A Nanobody Against an Acidic, Aromatic Surface: Substitutions at the Interface

The problem here is a surface of mixed character. The target is an NTF2 fold immunity protein domain-containing protein from Flavobacteriaceae, and the sequence shown may be one domain of it. The site pairs exposed aromatic and greasy side chains, which favor close nonpolar packing, with many acidic ones, which favor hydrogen bonds or positive charge. A binder must satisfy both. The binder is a nanobody, a single antibody domain that makes most of its contacts through three loops, CDR1 to CDR3. Every structure and every outcome below was computed; nothing was measured in a laboratory.

Target sequence: MKRAIVILLTLVFYSCMDTKAKENSGMNVKSPTQLTEEFIVDYKEWNDLAYILSNSDDESADEKIEKAYHDLILKYCSPDKKYQGIVYGSEADHCGEQEKITEEIIDDEVAIVKTTFKDREFDFMEYNYEYRYIKTDSKWILDEVYLVDEDGKYEGL
Starting binder sequence: EVQLVESGGGLVQPGGSLRLSCAASGSTFRILAMAWYRQAPGKGRELVAGIPSDGSTVYADSVKGRFTISRDNAKNTLYLQMNSLRPEDTAVYYCAFLLVLPGSFHIESYWGQGTLVTVSS

Computed backbone of the complex, before any changes:
């Protein structure tokens, strides 16, 4: 059982390398859409790792889960980002198979990337997310991911 | 803790009617969608009818024109009016709520225990 977990982690790392090799930009500047695509992949990988750890005998699982989430936030967000509680499960809240980018809106130094997320169980349901980016030092920094419905926007990070 | 309780099931003859109810109780929550699913013996669970928070309705083709989904927001109660019942409608009927819990945008589904509907002579 622990051998299978190690194998899964190794495979996940190799898959991430292949995904990054498809980026066309030779510079450090990625578009909000590119960042959102990468975030969705990384978020799912984090969620699945956290789910495996939470079901293991590892006494330090909670610390590892929190560290991995912190690293995810640091990769995309400001170092000063204060985030919500950590939530993970058998299905990720962001997943490339279920989440589709529908629009990118750039207004000066603010960008919004809109997605729809198709629920697996409630197949008549789609959720709307907004990924808000702020341009800092010529780089797009993820500020927040909102769940959006008819009543308002709700912070998710 | 959120709990869903179904009621209104029972034995009915073909051509008869039943009205199912599902009451939600527990903590404060925001409802994104409500639905009725059913599971016949030896089969998978299937959607019967759904009602997203915008008030639109969705029906399985096999029940269109016979079943009506509705809700009472003041009571957090979901209904299914079932008319012109057929033997193939025999199943355990589950209500399900898709909820957002306080303090996050995390979405979870909650399911009732089920109520048996038997359509038989």
């Amino acid at each position: 059982m622990k051998r299978a977990i190690v194998i899964l982690l190794t495979l996940v790392f190799y898959s991430c390398m292949d995904t990054k090799a498809k980026e066309n930009s030779g510079m450090n500047v990625k578009s909000p859409t590119q960042l959102t695509e990468e975030f969705i992949v990384d978020y799912k990988e984090w969620n699945d790792l956290a789910y495996i750890l939470s079901n293991s005998d590892d006494e330090s699982a909670d610390e590892k889960i929190e560290k991995a989430y912190h690293d995810l936030i640091l990769k995309y967000c400001s170092p000063d980002k204060k985030y919500q509680g950590i939530v993970y499960g058998s299905e990720a809240d962001h997943c490339g198979e279920q989440e589709k980018i529908t629009e990118e809106i750039i207004d000066d130094e603010v960008a919004i990337v809109k997605t729809t997320f198709k629920d697996r169980e409630f197949d008549f349901m789609e959720y709307n997310y907004e990924y808000r980016y702020i341009k800092t030092d010529s780089k797009w920094i993820l500020d927040e991911v909102y769940l959006v419905d008819e009543d308002g926007k709700y912070e998710g990070l | 803790e959120v709990q869903l309780v179904e009621s209104g099931g029972g034995l009915v003859q073909p051509g008869g009617s039943l009205r199912l109810s599902c009451a939600a109780s527990g903590s404060t929550f925001r409802i994104l969608a409500m639905a009725w699913y059913r599971q016949a013996p030896g089969k998978g669970r299937e959607l019967v009818a759904g009602i997203p928070s915008d008030g639109s309705t969705v029906y399985a083709d096999s029940v269109k024109g016979r079943f009506t989904i509705s809700r009472d927001n003041a009571k957090n109660t979901l209904y299914l009016q079932m008319n012109s019942l057929r033997p193939e409608d025999t199943a355990v009927y589950y209500c399900a709520f898709l909820l957002v819990l306080p303090g996050s945008f995390h979405i979870e589904s909650y399911w009732g225990q089920g109520t048996l509907v038997t359509v038989s002579s």

Residues are numbered sequentially along each chain, not by an antibody scheme. On the target, F122, F124, M125, Y127, L147 and Y154 supply the nonpolar surface, and D93, D119, E121, D149, E150 and E155 are among the acids. In the starting binder, A33 and A35 (CDR1), L47 (framework), P52 and V58 (CDR2) and A96 and L98 (CDR3) packed around the target's F122, F124 and M125. Each design below was compared with the baseline, the best design up to that point, and a substitution was carried forward only if it improved on it.

1. The first substitution was R30W, in CDR1. R30 formed a salt bridge with the target's D149 and packed against Y154. Where R30W was made, this binder's predicted affinity was about preserved, and the baseline stayed as it was. W30 made no lasting contact with the target. The contacts do not explain why losing a salt bridge cost so little.

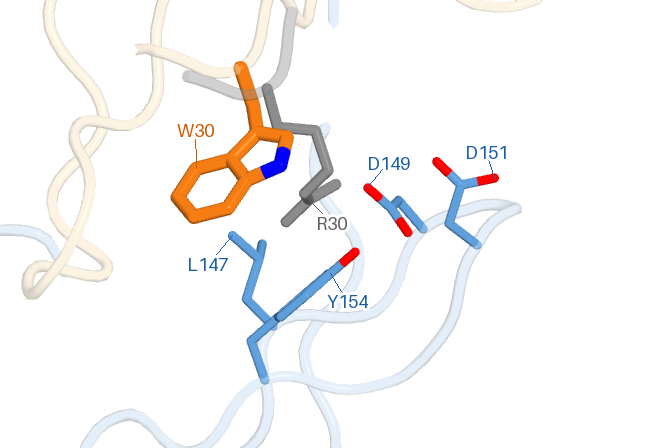
R30W, with the old side chain in gray, the new one in orange, and the target's L147, D149, D151 and Y154 in blue. Only one of the repeated predictions is pictured each time, with dashes for its possible hydrogen bonds; a bond that most other predictions lack is treated as absent in the text.

2. I107F changed a CDR3 residue whose side chain packed against the target's Y127 and L147. The I107F mutant was predicted to bind the target less avidly than the baseline, so I107 was kept. F107 still packed against Y127 but exchanged L147 for Y129. The larger, flat ring probably fitted less well than isoleucine in the space beside L147.

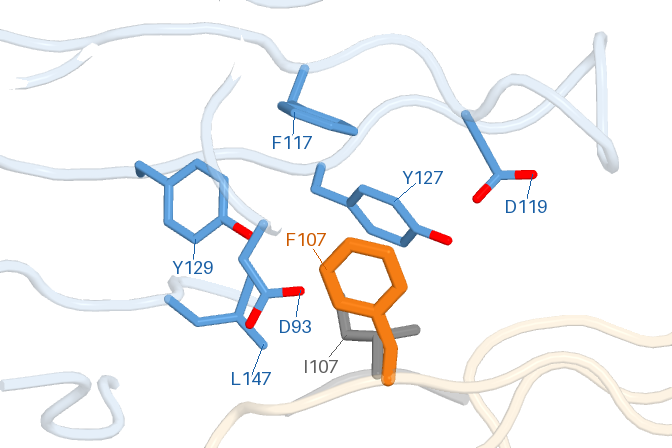
I107F beside the target's D93, F117, D119, Y127, Y129 and L147.

3. A96K placed a long, charged side chain in CDR3, where the small A96 had packed against the target's F122. Under A96K, the predicted affinity of this binder moved sharply downward, and the substitution was dropped. The model gave no trustworthy placement of the binder, so no new contacts can be read. A likely reason is size: a residue as small as alanine may leave no room here for lysine.

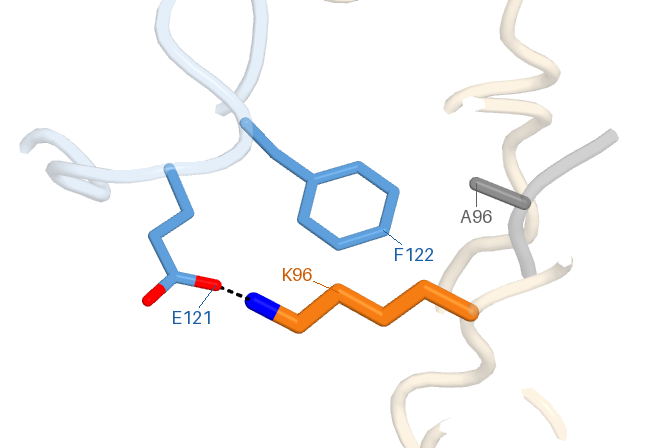
A96K beside the target's E121 and F122.

4. A33I + V58W enlarged two nonpolar residues together. A33, in CDR1, packed against the target's F122, F124 and M125; V58, in CDR2, packed against F124. Following A33I + V58W, this binder was predicted to bind the target far less tightly, and neither change was kept. Again the binder could not be placed reliably. The added bulk may have crowded the surface around F124, but the pair does not show which substitution was responsible.

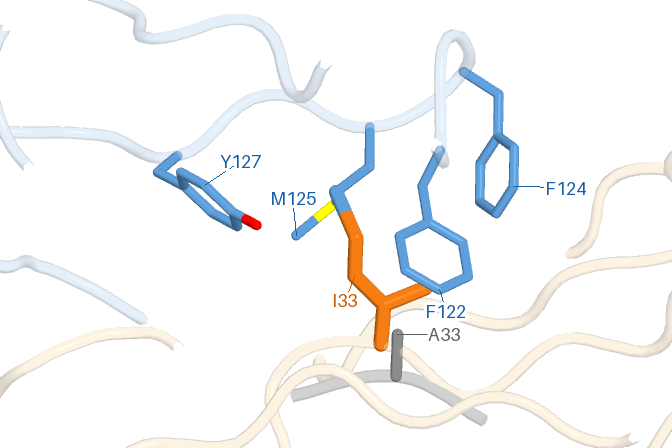
A33I beside the target's F122, F124, M125 and Y127.

5. F105G removed an entire aromatic side chain from CDR3. F105 had packed against the target's E155 and G156. Taken alone, the F105G variant was predicted to bind the target more tightly than the baseline, and G105 was carried forward. The backbone at G105 now formed a hydrogen bond with the backbone of E155, and the binder's V100 packed against L147. Losing the bulky ring probably let the loop lie closer to the target.

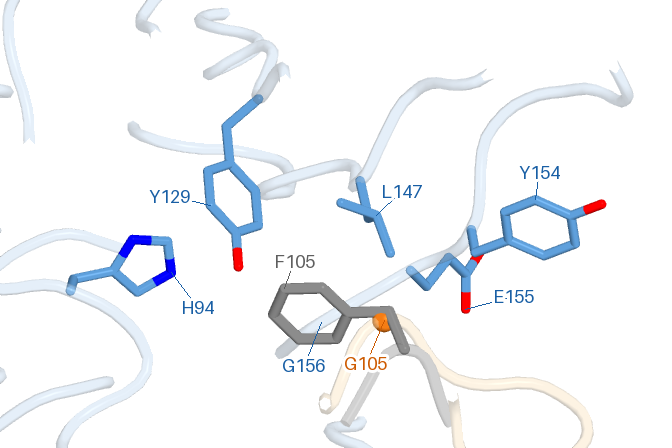
F105G beside the target's H94, Y129, L147, Y154, E155 and G156.

6. A96Y + G105H added two ring-bearing side chains to CDR3. A96 packed against the target's F122, while G105 held its backbone hydrogen bond with E155. With A96Y + G105H made, the binder was predicted to bind the target much worse, and both were dropped. No reliable placement emerged, so the contacts are silent on the cause. Both new residues are much larger than those they replaced, and crowding is a reasonable inference, though the two effects cannot be separated.

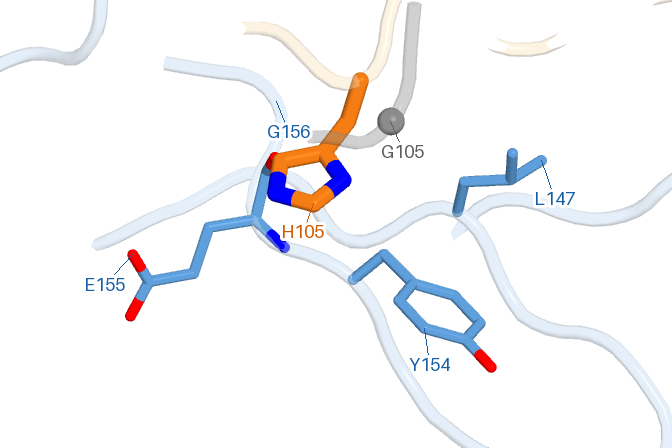
G105H beside the target's L147, Y154, E155 and G156.

7. V100L + S109K changed two more CDR3 positions. V100 packed against the target's L147, and S109 formed a hydrogen bond with E121. Where V100L + S109K was made, this binder's predicted affinity climbed, and both were carried forward. L100 kept L147 and added Y154. K109 formed salt bridges with E91, D119 and E121 and packed against F122, although L32 and A33 gave up some packing elsewhere. Positive charge among three acids is a plausible source of the gain, but the larger leucine may have contributed too.

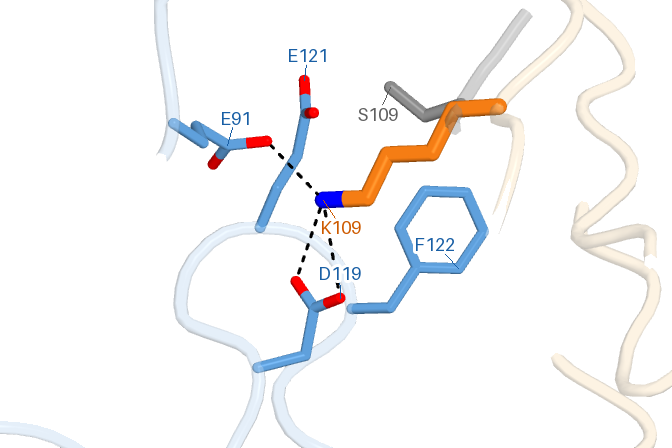
S109K beside the target's E91, D119, E121 and F122.

8. L32G stripped the side chain from a CDR1 residue that made only light contact with the target's M125 and D149. The L32G mutant was predicted to bind the target far less avidly than the baseline, so L32 was retained. G32 had no lasting contact, and the binder's A35 and Y37 lost their packing against F122, while H106 gained contacts with G156. These changes look too small to account for so large a drop; glycine's flexibility may have loosened the loop.

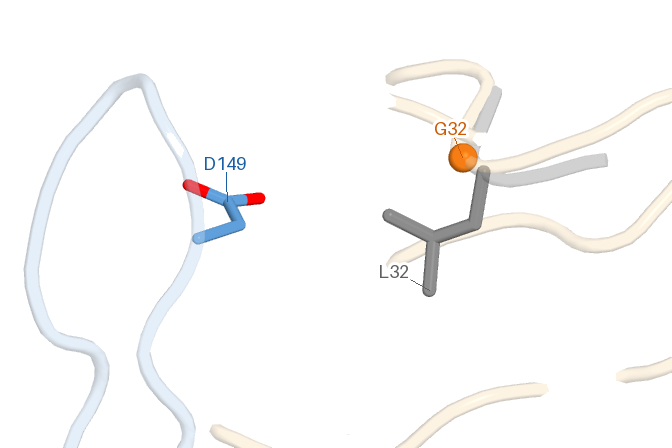
L32G beside the target's D149.

9. P52K + S104T joined a CDR2 change to a CDR3 change. P52 packed against the target's F124 and M125; S104 lay only lightly against Y154 and E155. Under P52K + S104T, the predicted affinity of this binder hardly moved, and the baseline was unchanged. K52 kept both packing partners and added a hydrogen bond from its side chain to the backbone of F124, while T104 touched the target as lightly as serine had. The contacts do not explain why the added bond brought no net gain.

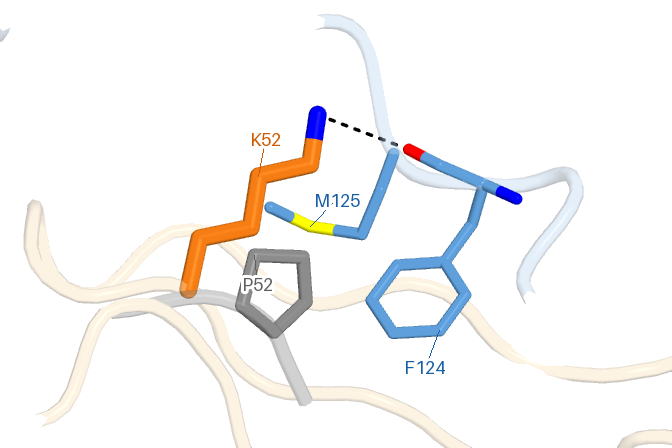
P52K beside the target's F124 and M125.

10. S104V + G105Q altered neighboring CDR3 residues. S104 made slight contact with the target's Y154 and E155, and G105 made its backbone hydrogen bond with E155. Following S104V + G105Q, this binder was predicted to bind the target less tightly, and neither was kept. V104 packed against Q84 and G85, and Q105 against L147, Y154, E155 and G156, but the backbone bond was gone, as was the packing of the binder's Y37 and W111 against F122. The larger side chain at 105 may have shifted the loop, though V104 could share the blame.

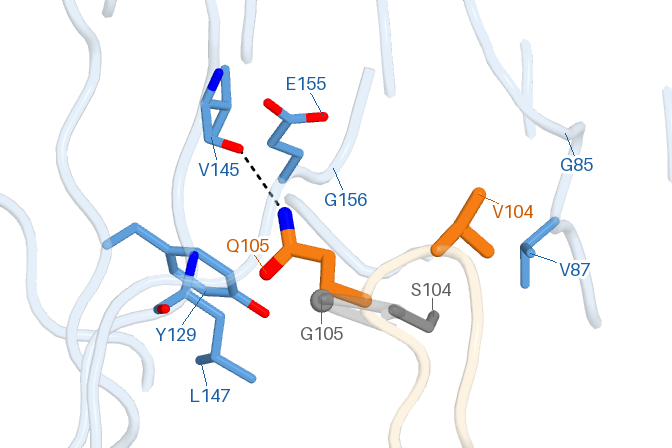
S104V and G105Q beside the target's G85, V87, Y129, V145, L147, E155 and G156.

11. G105L tested a nonpolar side chain at the same CDR3 position, again in place of the backbone hydrogen bond with the target's E155. Taken alone, the G105L variant was predicted to bind the target far less tightly than the baseline, and G105 stayed. L105 packed against G156, but the backbone bond was lost, and A35 and Y37 of the binder came away from F122. The likely reason is bulk, which one new nonpolar contact did not repay.

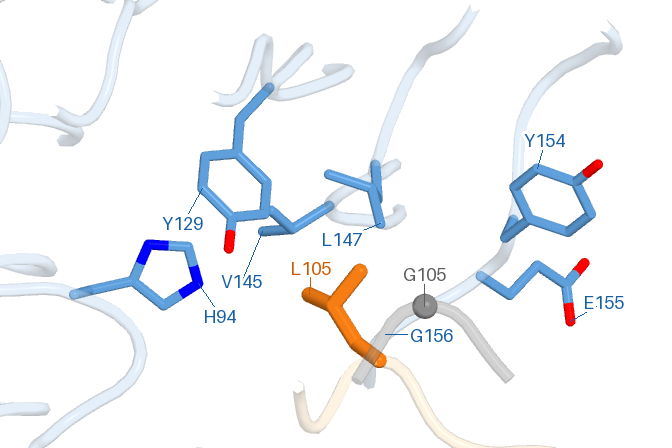
G105L beside the target's H94, Y129, V145, L147, Y154, E155 and G156.

12. P52K was then made by itself, replacing the CDR2 proline that packed against the target's F124 and M125. With P52K made, the binder was predicted to bind the target better, and K52 was carried forward. It kept both packing contacts, and its side chain formed a hydrogen bond with the backbone of F124. Elsewhere, S53 now bonded to E150 and W111 to E121, while Y37 lost its bond to the backbone of E121. Lysine probably helped by adding a polar contact without giving up the nonpolar ones. By comparison, S104T seems to have offset this gain in the earlier pair.

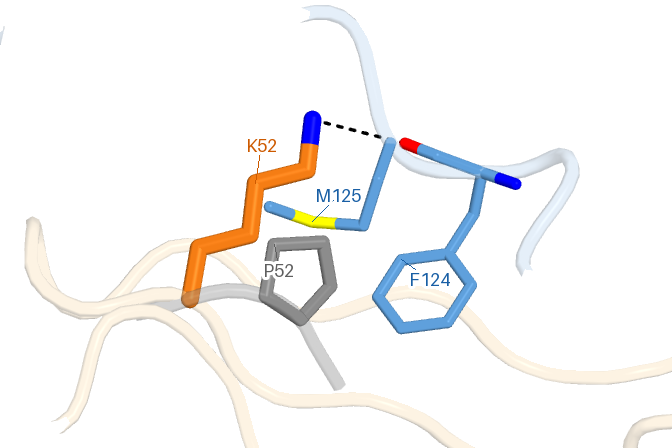
P52K beside the target's F124 and M125, without a second substitution.

13. A33I enlarged the CDR1 alanine that packed against the target's F124 and M125. Where A33I was made, this binder's predicted affinity slipped, and A33 was kept. I33 touched the same two residues, but the neighboring A35 lost its packing against F124. The extra bulk probably crowded a close-fitting surface.

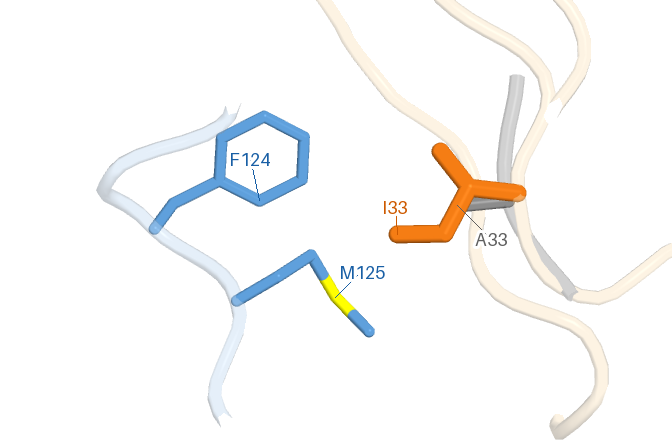
A33I beside the target's F124 and M125.

14. G105A added the smallest possible side chain at the CDR3 position whose backbone bonded to that of the target's E155. The G105A mutant was predicted to bind the target about as the baseline did, and G105 remained. A105 packed against Y154, but the backbone bond disappeared, and W111 lost its packing against E121. The small new contact may have made up for the lost bond.

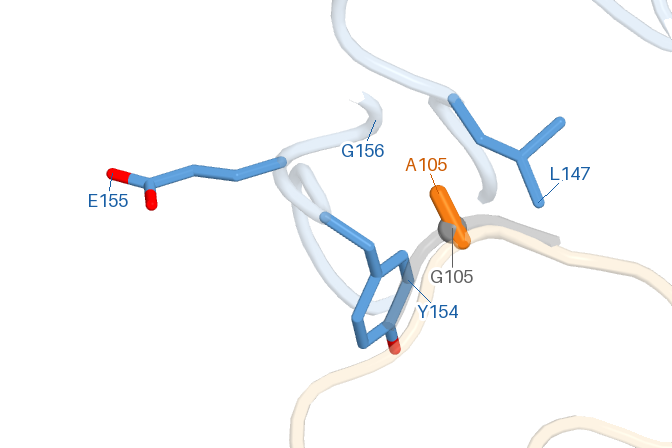
G105A beside the target's L147, Y154, E155 and G156.

15. S53D put an acid in CDR2, where S53 formed a hydrogen bond with the target's E150. Under S53D, the predicted affinity of this binder moved downward, and S53 was kept. D53 made no lasting contact, R30 lost its salt bridge with E150, and W111 lost its contacts with E121 and F122. Repulsion between like negative charges is the likely reason.

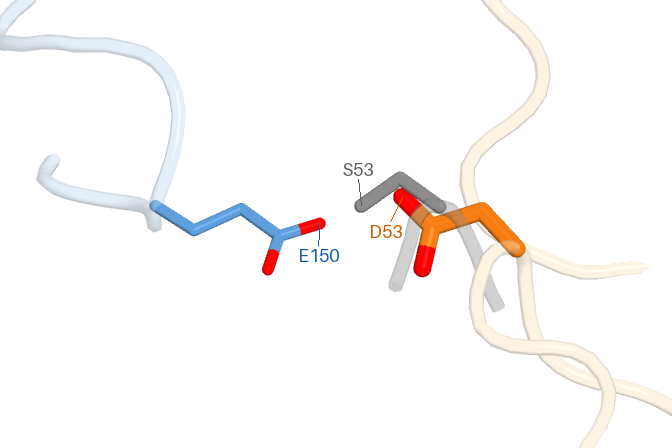
S53D beside the target's E150.

16. G105K placed a long, positively charged side chain at the CDR3 glycine, which still held its backbone hydrogen bond with the target's E155. Following G105K, this binder was predicted to bind the target far less tightly, and G105 was retained. K105 formed hydrogen bonds with Y69 and the backbone of G85 and packed against V87, G156 and L157, yet the bond to E155 was lost, as was the one from the backbone of G103 to Q84. The long side chain probably displaced the loop, at more cost than its new contacts repaid.

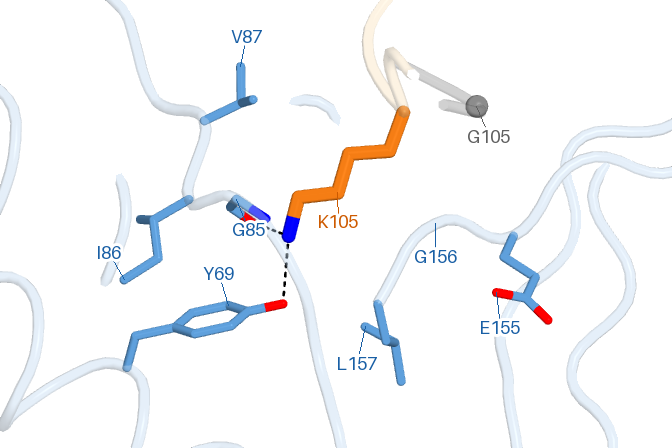
G105K beside the target's Y69, G85, I86, V87, E155, G156 and L157.

The best design overall therefore carried P52K, V100L, F105G and S109K, and was predicted to bind far better than the starting binder.

Final binder sequence: EVQLVESGGGLVQPGGSLRLSCAASGSTFRILAMAWYRQAPGKGRELVAGIKSDGSTVYADSVKGRFTISRDNAKNTLYLQMNSLRPEDTAVYYCAFLLLLPGSGHIEKYWGQGTLVTVSS

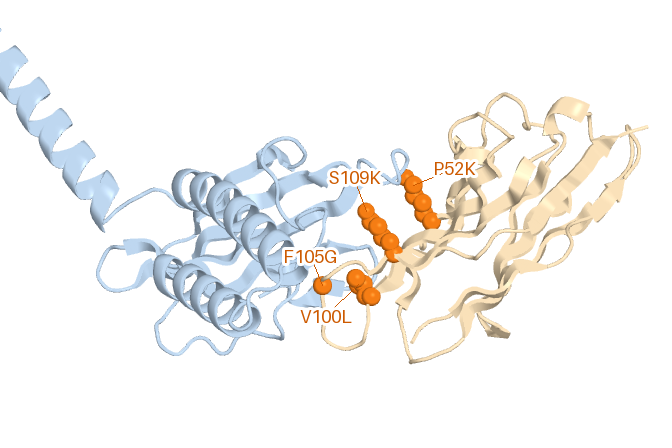
The whole final complex, with the target in pale blue, the binder in pale orange, and the side chains that differ from the start as orange spheres.

What this target wants, as far as the predictions show, is a close nonpolar fit with well-placed polar and positive groups around it. At F122, F124 and M125 they favor small residues at binder positions 33 and 96: every larger side chain tried there did worse, though A96Y was tested only in a pair. Position 52 favors lysine, which packs and hydrogen-bonds at once. Position 107 favors isoleucine over phenylalanine, against Y127 and L147. Position 105, beside E155, favors glycine, with alanine about equal; every larger residue tried fared worse, even when it gained contacts. Lysine at 109 suits the acids D119 and E121, and leucine at 100 suits L147 and Y154, but these two arrived together and their shares are unknown. Position 53, facing E150, favors serine over an acid. Leucine at 32 is worth keeping despite its light contact. R30 reaches D149, E150 and D151 in the final model, yet its replacement cost little in the starting binder, so its value remains uncertain. The predictions advise against bulk where the fit is close, and against negative charge facing the target's acids.